# Fitting a helical minibinder to a TFIIEalpha/SarR/Rpc3 HTH domain

A binder at this site has to cover a greasy surface of leucines and aromatic rings while accommodating the carboxylates, amides and histidines beside it, which are costly to bury without partners. The target was a TFIIEalpha/SarR/Rpc3 HTH domain-containing protein from a viral metagenome, possibly just one domain of it, and the binder was a 94-residue helical miniprotein.

Target sequence: MPILAKHFFGINIADNHTIEQIVLDTLINNSCFNKNELAEQFNIKHPKLEQTLTHLASFGLIKCSKERCCIDENYLSSLSEKLKKMAG

Starting binder: SMEKVVGNLIRPFVLTLIDIHSFFAKQPKTPDAERAKREAYAIALAAWHRMFAVIDKLDKGEISRKEAERLVAGIFEEMGRELKKAISEYLARQ

This is the structural model for those sequences.
């Protein structure tokens, strides 16, 4: 089922963004965070955490290494660049 | 703390981008789906340009945090209506 259709048609979509929100808020507040600590502190399974991090990175919001993730200090301009490419 | 303020302002927009990505990742790879995807991102890009301008003014101290929140919320609501229309029209064609 398209998540966007449920989101925009007023269907209650239970906590689809909870993990994304937790990760984004943590990185905004702390600049950087260790991946394993993020998974353990918030009880996030590693495959889901990697999926979430990949989504955030694809929009230029974060940069991740093997062990840690950081908010991109230029995330506003990075987001602008990614959106221009996606809009074609 | 400005990073925290800006992050909170754009959170609903970022979550919407994730939704657009997820929705179209599940669609068939057809020309109609590709056109709908590009339209959705074009709508988001236009909203982002407006939000970026508001964030720039906030960062320069030209508007208050409360005014920035009001402006960004309005931009987000308008984007939401445009996305709903575009996605609904695409789904109606499927």

All structures and binding effects described here were computed, and nothing was measured. Each candidate was made by changing binder residues in the current lead, meaning the best design up to that point.

## Helix 3 and the polar edge of helix 1

The first candidate carried Gly80Ala, at a helix 3 position with no consistent target contact. It was predicted to bind about as well as the starting design and was set aside. The added methyl reached the target's Phe8, apparently too small a contact to matter.

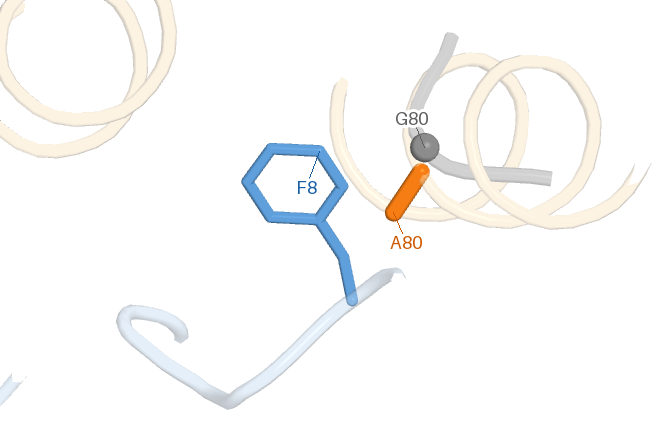
Gly80Ala beside target Phe8, with the old residue in gray, the new one in orange and the target in blue. Here and below, any dashes link polar atoms that lie close in one sampled model; the discussion ignores those that don't recur across predictions.

Ile18Pro+Lys84Arg replaced a helix 1 isoleucine lying against target Glu20 and a helix 3 lysine lying against target Phe9. The pair underperformed badly in silico, and no reliable bound arrangement emerged. Proline lacks the backbone NH that a helix needs, making it the likelier culprit, but neither change was tested alone.

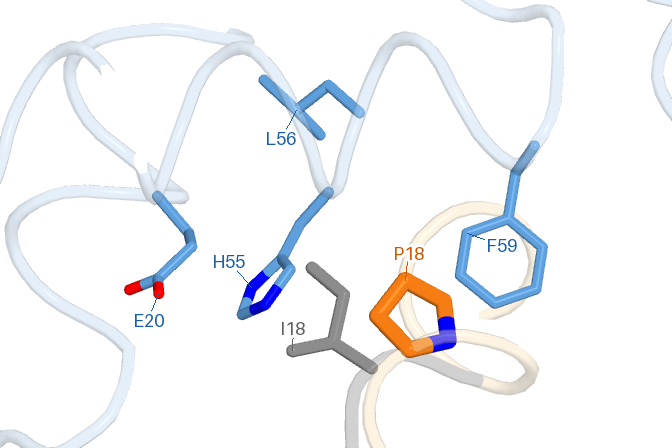
Ile18Pro laid onto the earlier design's pose, near target Glu20, His55, Leu56 and Phe59.

Arg11Lys altered a helix 1 residue that leaned on target Gln21 and formed a salt bridge with target Asp25. This candidate was predicted to bind better and became the current lead. Lysine kept the salt bridge but rested on target Leu24 instead, suggesting that its slimmer chain suited this boundary between charged and nonpolar surface.

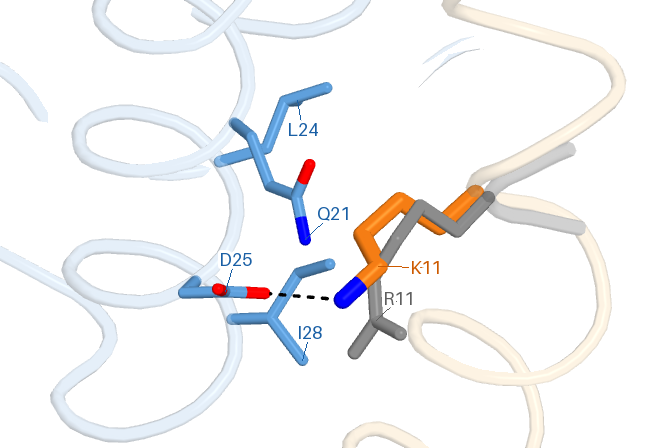
Arg11Lys among target Gln21, Leu24, Asp25 and Ile28.

## Along the target's C-terminal helix

In binder helix 2, Leu45Ile reshaped a side chain that sat against target Leu83 and Lys84. Predicted binding was far worse, and the complex could not be modelled with confidence. Isoleucine branches closer to the backbone than leucine, which may have spoiled the fit or strained the helix despite their similar greasiness.

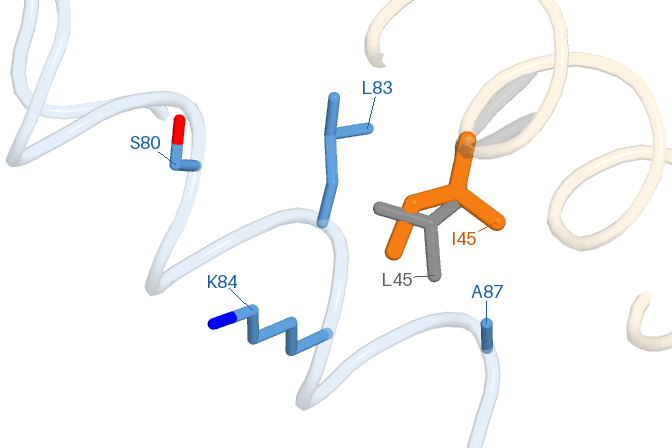
Leu45Ile near target Ser80, Leu83, Lys84 and Ala87.

Trp48Tyr exchanged an indole that spanned target Leu76, Leu79, Ser80 and Leu83 and hydrogen-bonded to that serine. The candidate underperformed in silico. Tyrosine still touched Ser80 and Leu83 and made a hydrogen bond to the Leu76 backbone, but it no longer reached Leu79. Binder helix 1 also lost contacts with target Tyr75, His17 and Phe59, so the smaller ring may have altered how the whole binder sat.

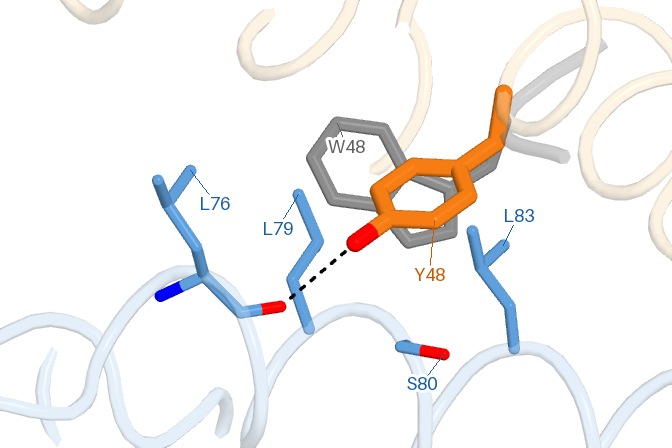
Trp48Tyr facing target Leu76, Leu79, Ser80 and Leu83.

Next came Ile10Pro, at a helix 1 position resting on target Tyr75. It was predicted to bind far worse, with no trustworthy placement on the target. Proline probably distorted the helix as well as removing isoleucine's nonpolar bulk.

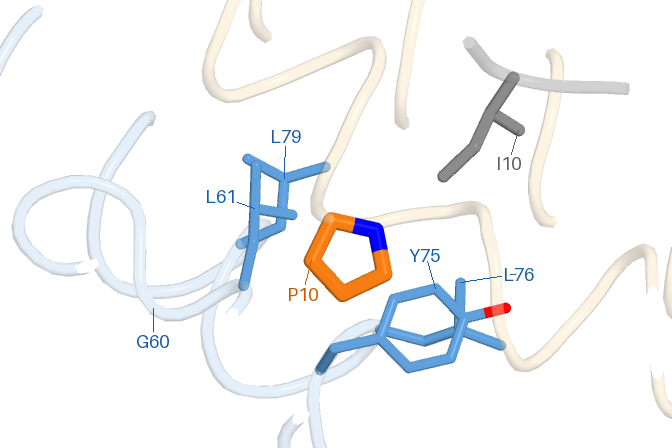
Ile10Pro superimposed on the earlier design's pose, near target Leu61, Tyr75, Leu76 and Leu79.

Asp59Arg reversed the charge of a helix 2 residue that had no lasting contact with the target. It outperformed the current lead by a wide margin in silico and was carried forward with Lys11. The arginine only grazed target Leu76, which hardly explains so large an effect. More favorable electrostatics, within the binder or toward the target, is one possibility.

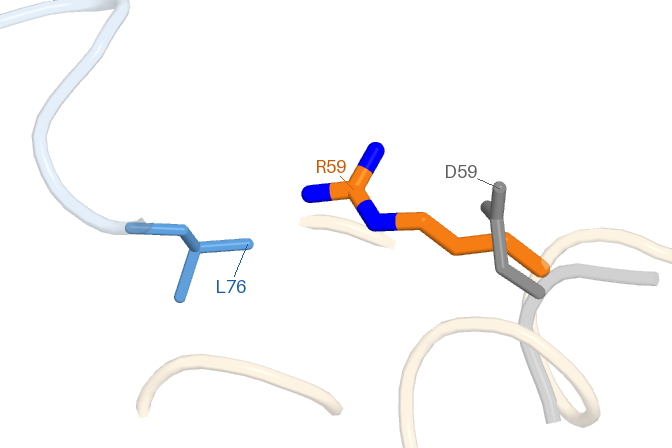
Asp59Arg near target Leu76.

Trp48Tyr was then tried with Arg59 in place, where the tryptophan had the same target partners as before. This time the candidate was predicted to bind far worse. Tyrosine again bonded to the backbone of target Leu76 and lay against Leu76, Ser80 and Leu83, while binder Thr16 picked up target Phe8. Contact with target Leu79 was again missing, pointing to the indole's reach as a likely advantage.

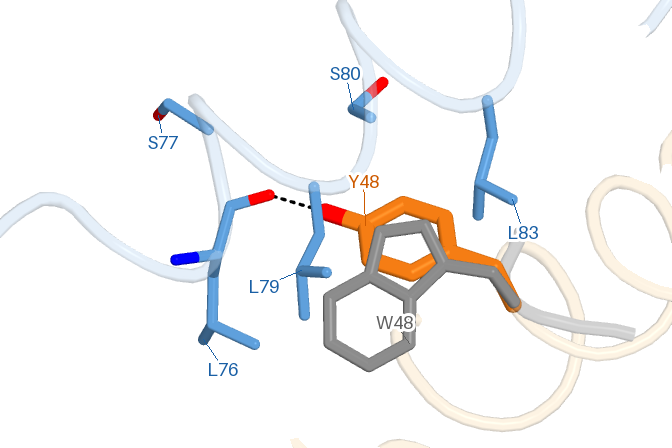
Trp48Tyr in the Arg59 background, with target Leu76, Ser77, Leu79, Ser80 and Leu83.

## The target's N-terminal patch and the leucine surface

Phe76Trp enlarged a helix 3 residue that made no regular target contact. Predicted binding was essentially unchanged, so the current lead stayed. The tryptophan reached target Leu4 and Phe8, but any benefit may have been offset by the cost of accommodating it.

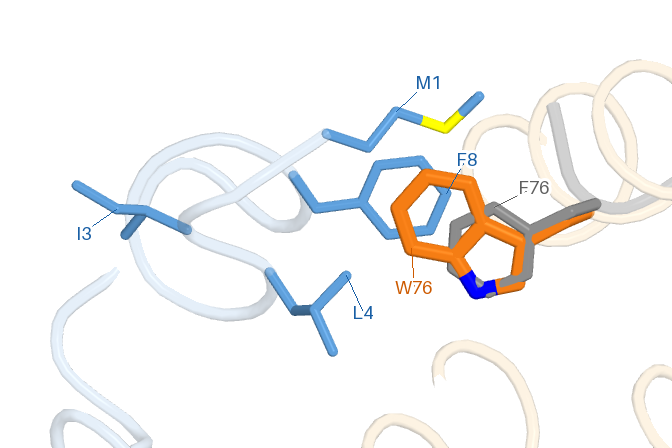
Phe76Trp beside target Met1, Ile3, Leu4 and Phe8.

Phe13Ala removed a helix 1 ring that covered target Leu79 and Leu83. It underperformed in silico. Alanine made no persistent contact, and the rest of helix 1 rearranged, gaining interactions with target Asn29, Asp25 and Leu79 while losing others with Ile28, Tyr75 and Leu24. Those adjustments apparently could not replace the ring's hydrophobic coverage.

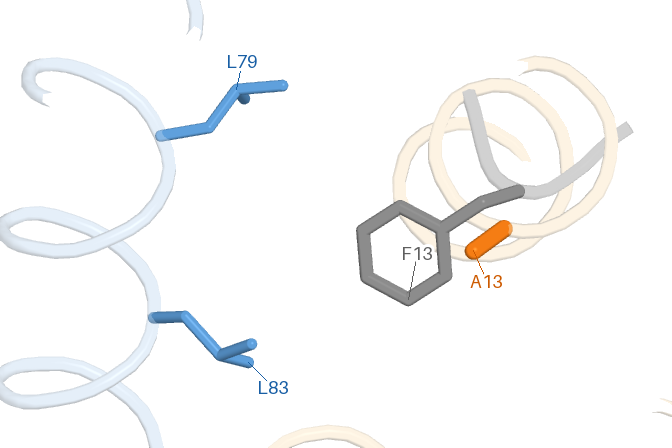
Phe13Ala opposite target Leu79 and Leu83.

Phe76Asn returned to the helix 3 phenylalanine that lacked a steady target partner, making it small and polar. The candidate was predicted to bind better, and Asn76 joined the current lead. Asparagine had no steady partner either, so the contacts leave this gain unexplained.

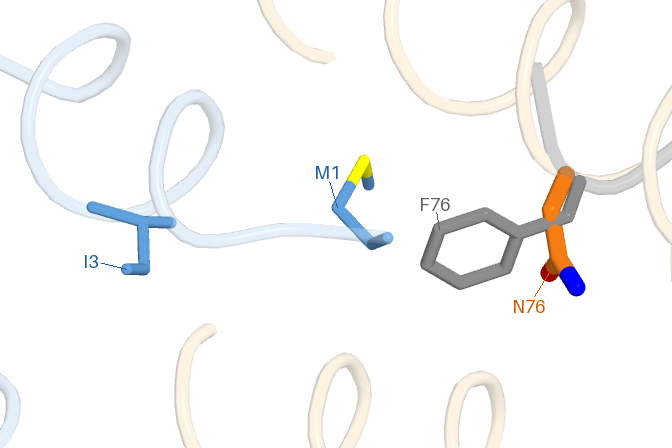
Phe76Asn near target Met1 and Ile3.

On helix 2, His49Glu replaced a residue that only brushed target Lys84. It performed about the same in silico and was not kept. Glutamate also made just glancing contact with the lysine, so the opposite charges probably never paired closely.

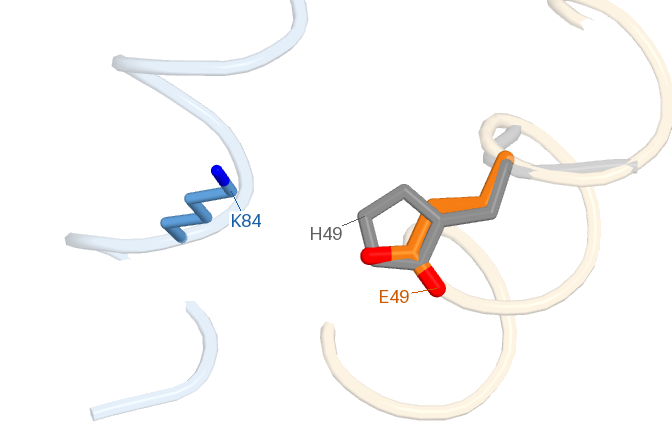
His49Glu next to target Lys84.

Ile87Met changed a helix 3 residue that, in the current lead, lay on target Phe9. There was no appreciable difference in predicted binding, and isoleucine stayed. Methionine met the same ring, suggesting that either nonpolar shape would serve.

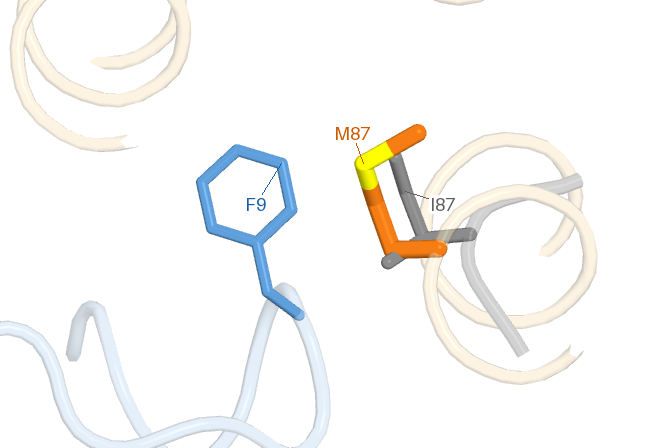
Ile87Met against target Phe9.

Trp48Gln put an amide in place of the indole that covered target Leu76, Leu79, Ser80 and Leu83. The result was predicted to bind worse. Glutamine preserved the hydrogen bond to Ser80 and the contacts with Ser80 and Leu83, and binder Tyr41 now touched Leu83 too. However, the glutamine reached neither Leu76 nor Leu79, which implies that the hydrogen bond could not stand in for a broad nonpolar face.

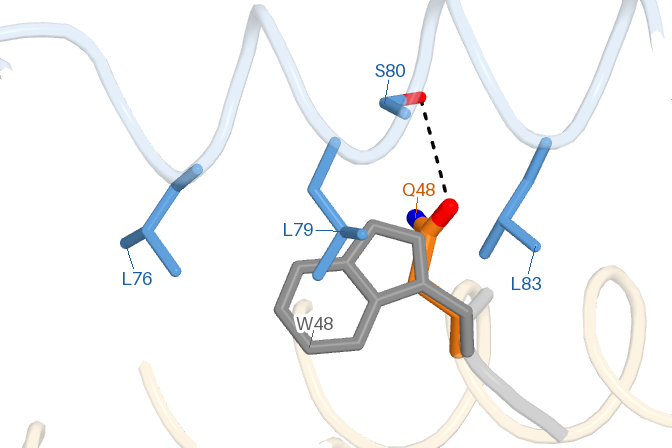
Trp48Gln facing target Leu76, Leu79, Ser80 and Leu83.

## Around the target's Phe59, His55 and Glu20

Leu17Val+Lys84Glu shortened a helix 1 leucine touching target Phe59 and Leu83, and reversed the charge of a helix 3 lysine that by then rested on target Phe8. Together they underperformed in silico. Both new residues kept those partners, and binder Ile18 and His21 gained contact with Phe59, but binder Lys4, Val14 and Phe52 parted from target Ile28, Leu24 and Leu76, respectively. The shorter valine may have tilted the binder, although the charge reversal could also have been responsible.

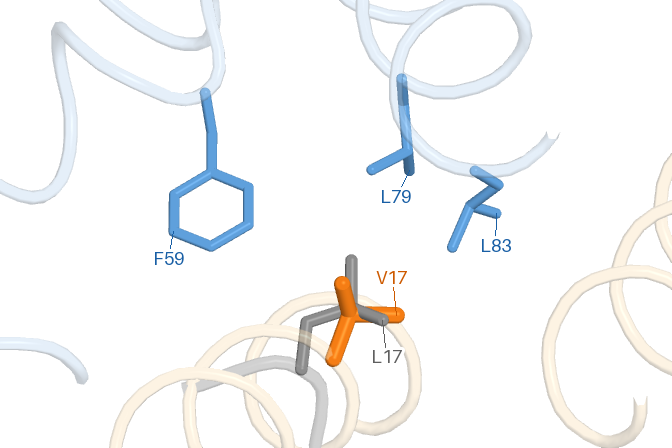
Leu17Val among target Phe59, Leu79 and Leu83.

Ser22Lys+Phe52Leu combined a change at a helix 1 serine without a regular target contact and one at a helix 2 ring lying on target Leu76. This candidate outperformed the current lead in silico, and both changes were kept. Lys22 formed a salt bridge with target Glu20 and lay along target His55, Leu52 retained the Leu76 contact, and binder Leu17 gained target Leu79. The new charge pair is a plausible reason, but its contribution was not separated from that of Leu52.

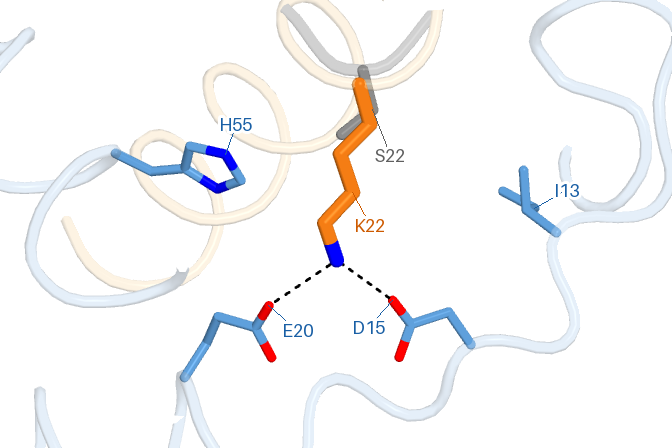
Ser22Lys near target Ile13, Asp15, Glu20 and His55.

## The interface as a whole

The best design carried Arg11Lys+Ser22Lys+Phe52Leu+Asp59Arg+Phe76Asn. It was predicted to bind far better than the starting design, with a confidently modelled interface.

Final binder: SMEKVVGNLIKPFVLTLIDIHKFFAKQPKTPDAERAKREAYAIALAAWHRMLAVIDKLRKGEISRKEAERLVAGINEEMGRELKKAISEYLARQ

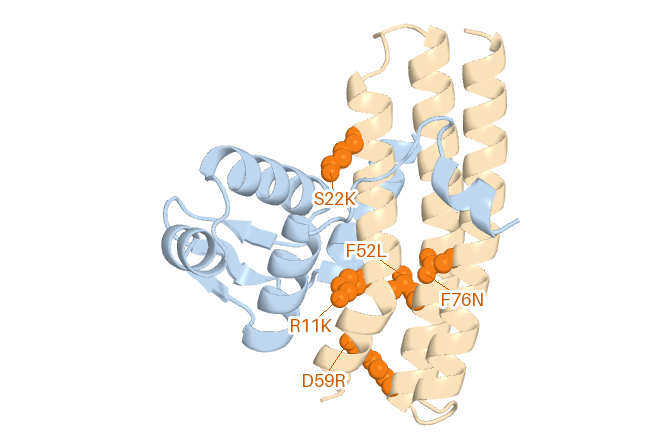
The final complex, with the target in pale blue, the binder in pale orange and side chains that differ from the start as orange spheres.

The predictions favored broad, well-fitted nonpolar coverage of the target's Leu76, Leu79 and Leu83. On the binder, that meant tryptophan at 48, a large ring at 13 and leucine at 45, supported by leucines at 17 and 52. At the polar edge, the preferred design paired binder Lys11 and Lys22 with target Asp25 and Glu20, though Lys22 was tested only alongside Leu52. Outside the main contact area, the predictions preferred arginine at binder position 59 and asparagine at 76, for reasons that remained unclear.

Extra nonpolar contact from helix 3 to the target's Leu4 and Phe8 brought no predicted benefit. The changes to avoid, by these predictions, were proline within helix 1, branching near the backbone at position 45, and smaller side chains in place of binder Phe13 or Trp48.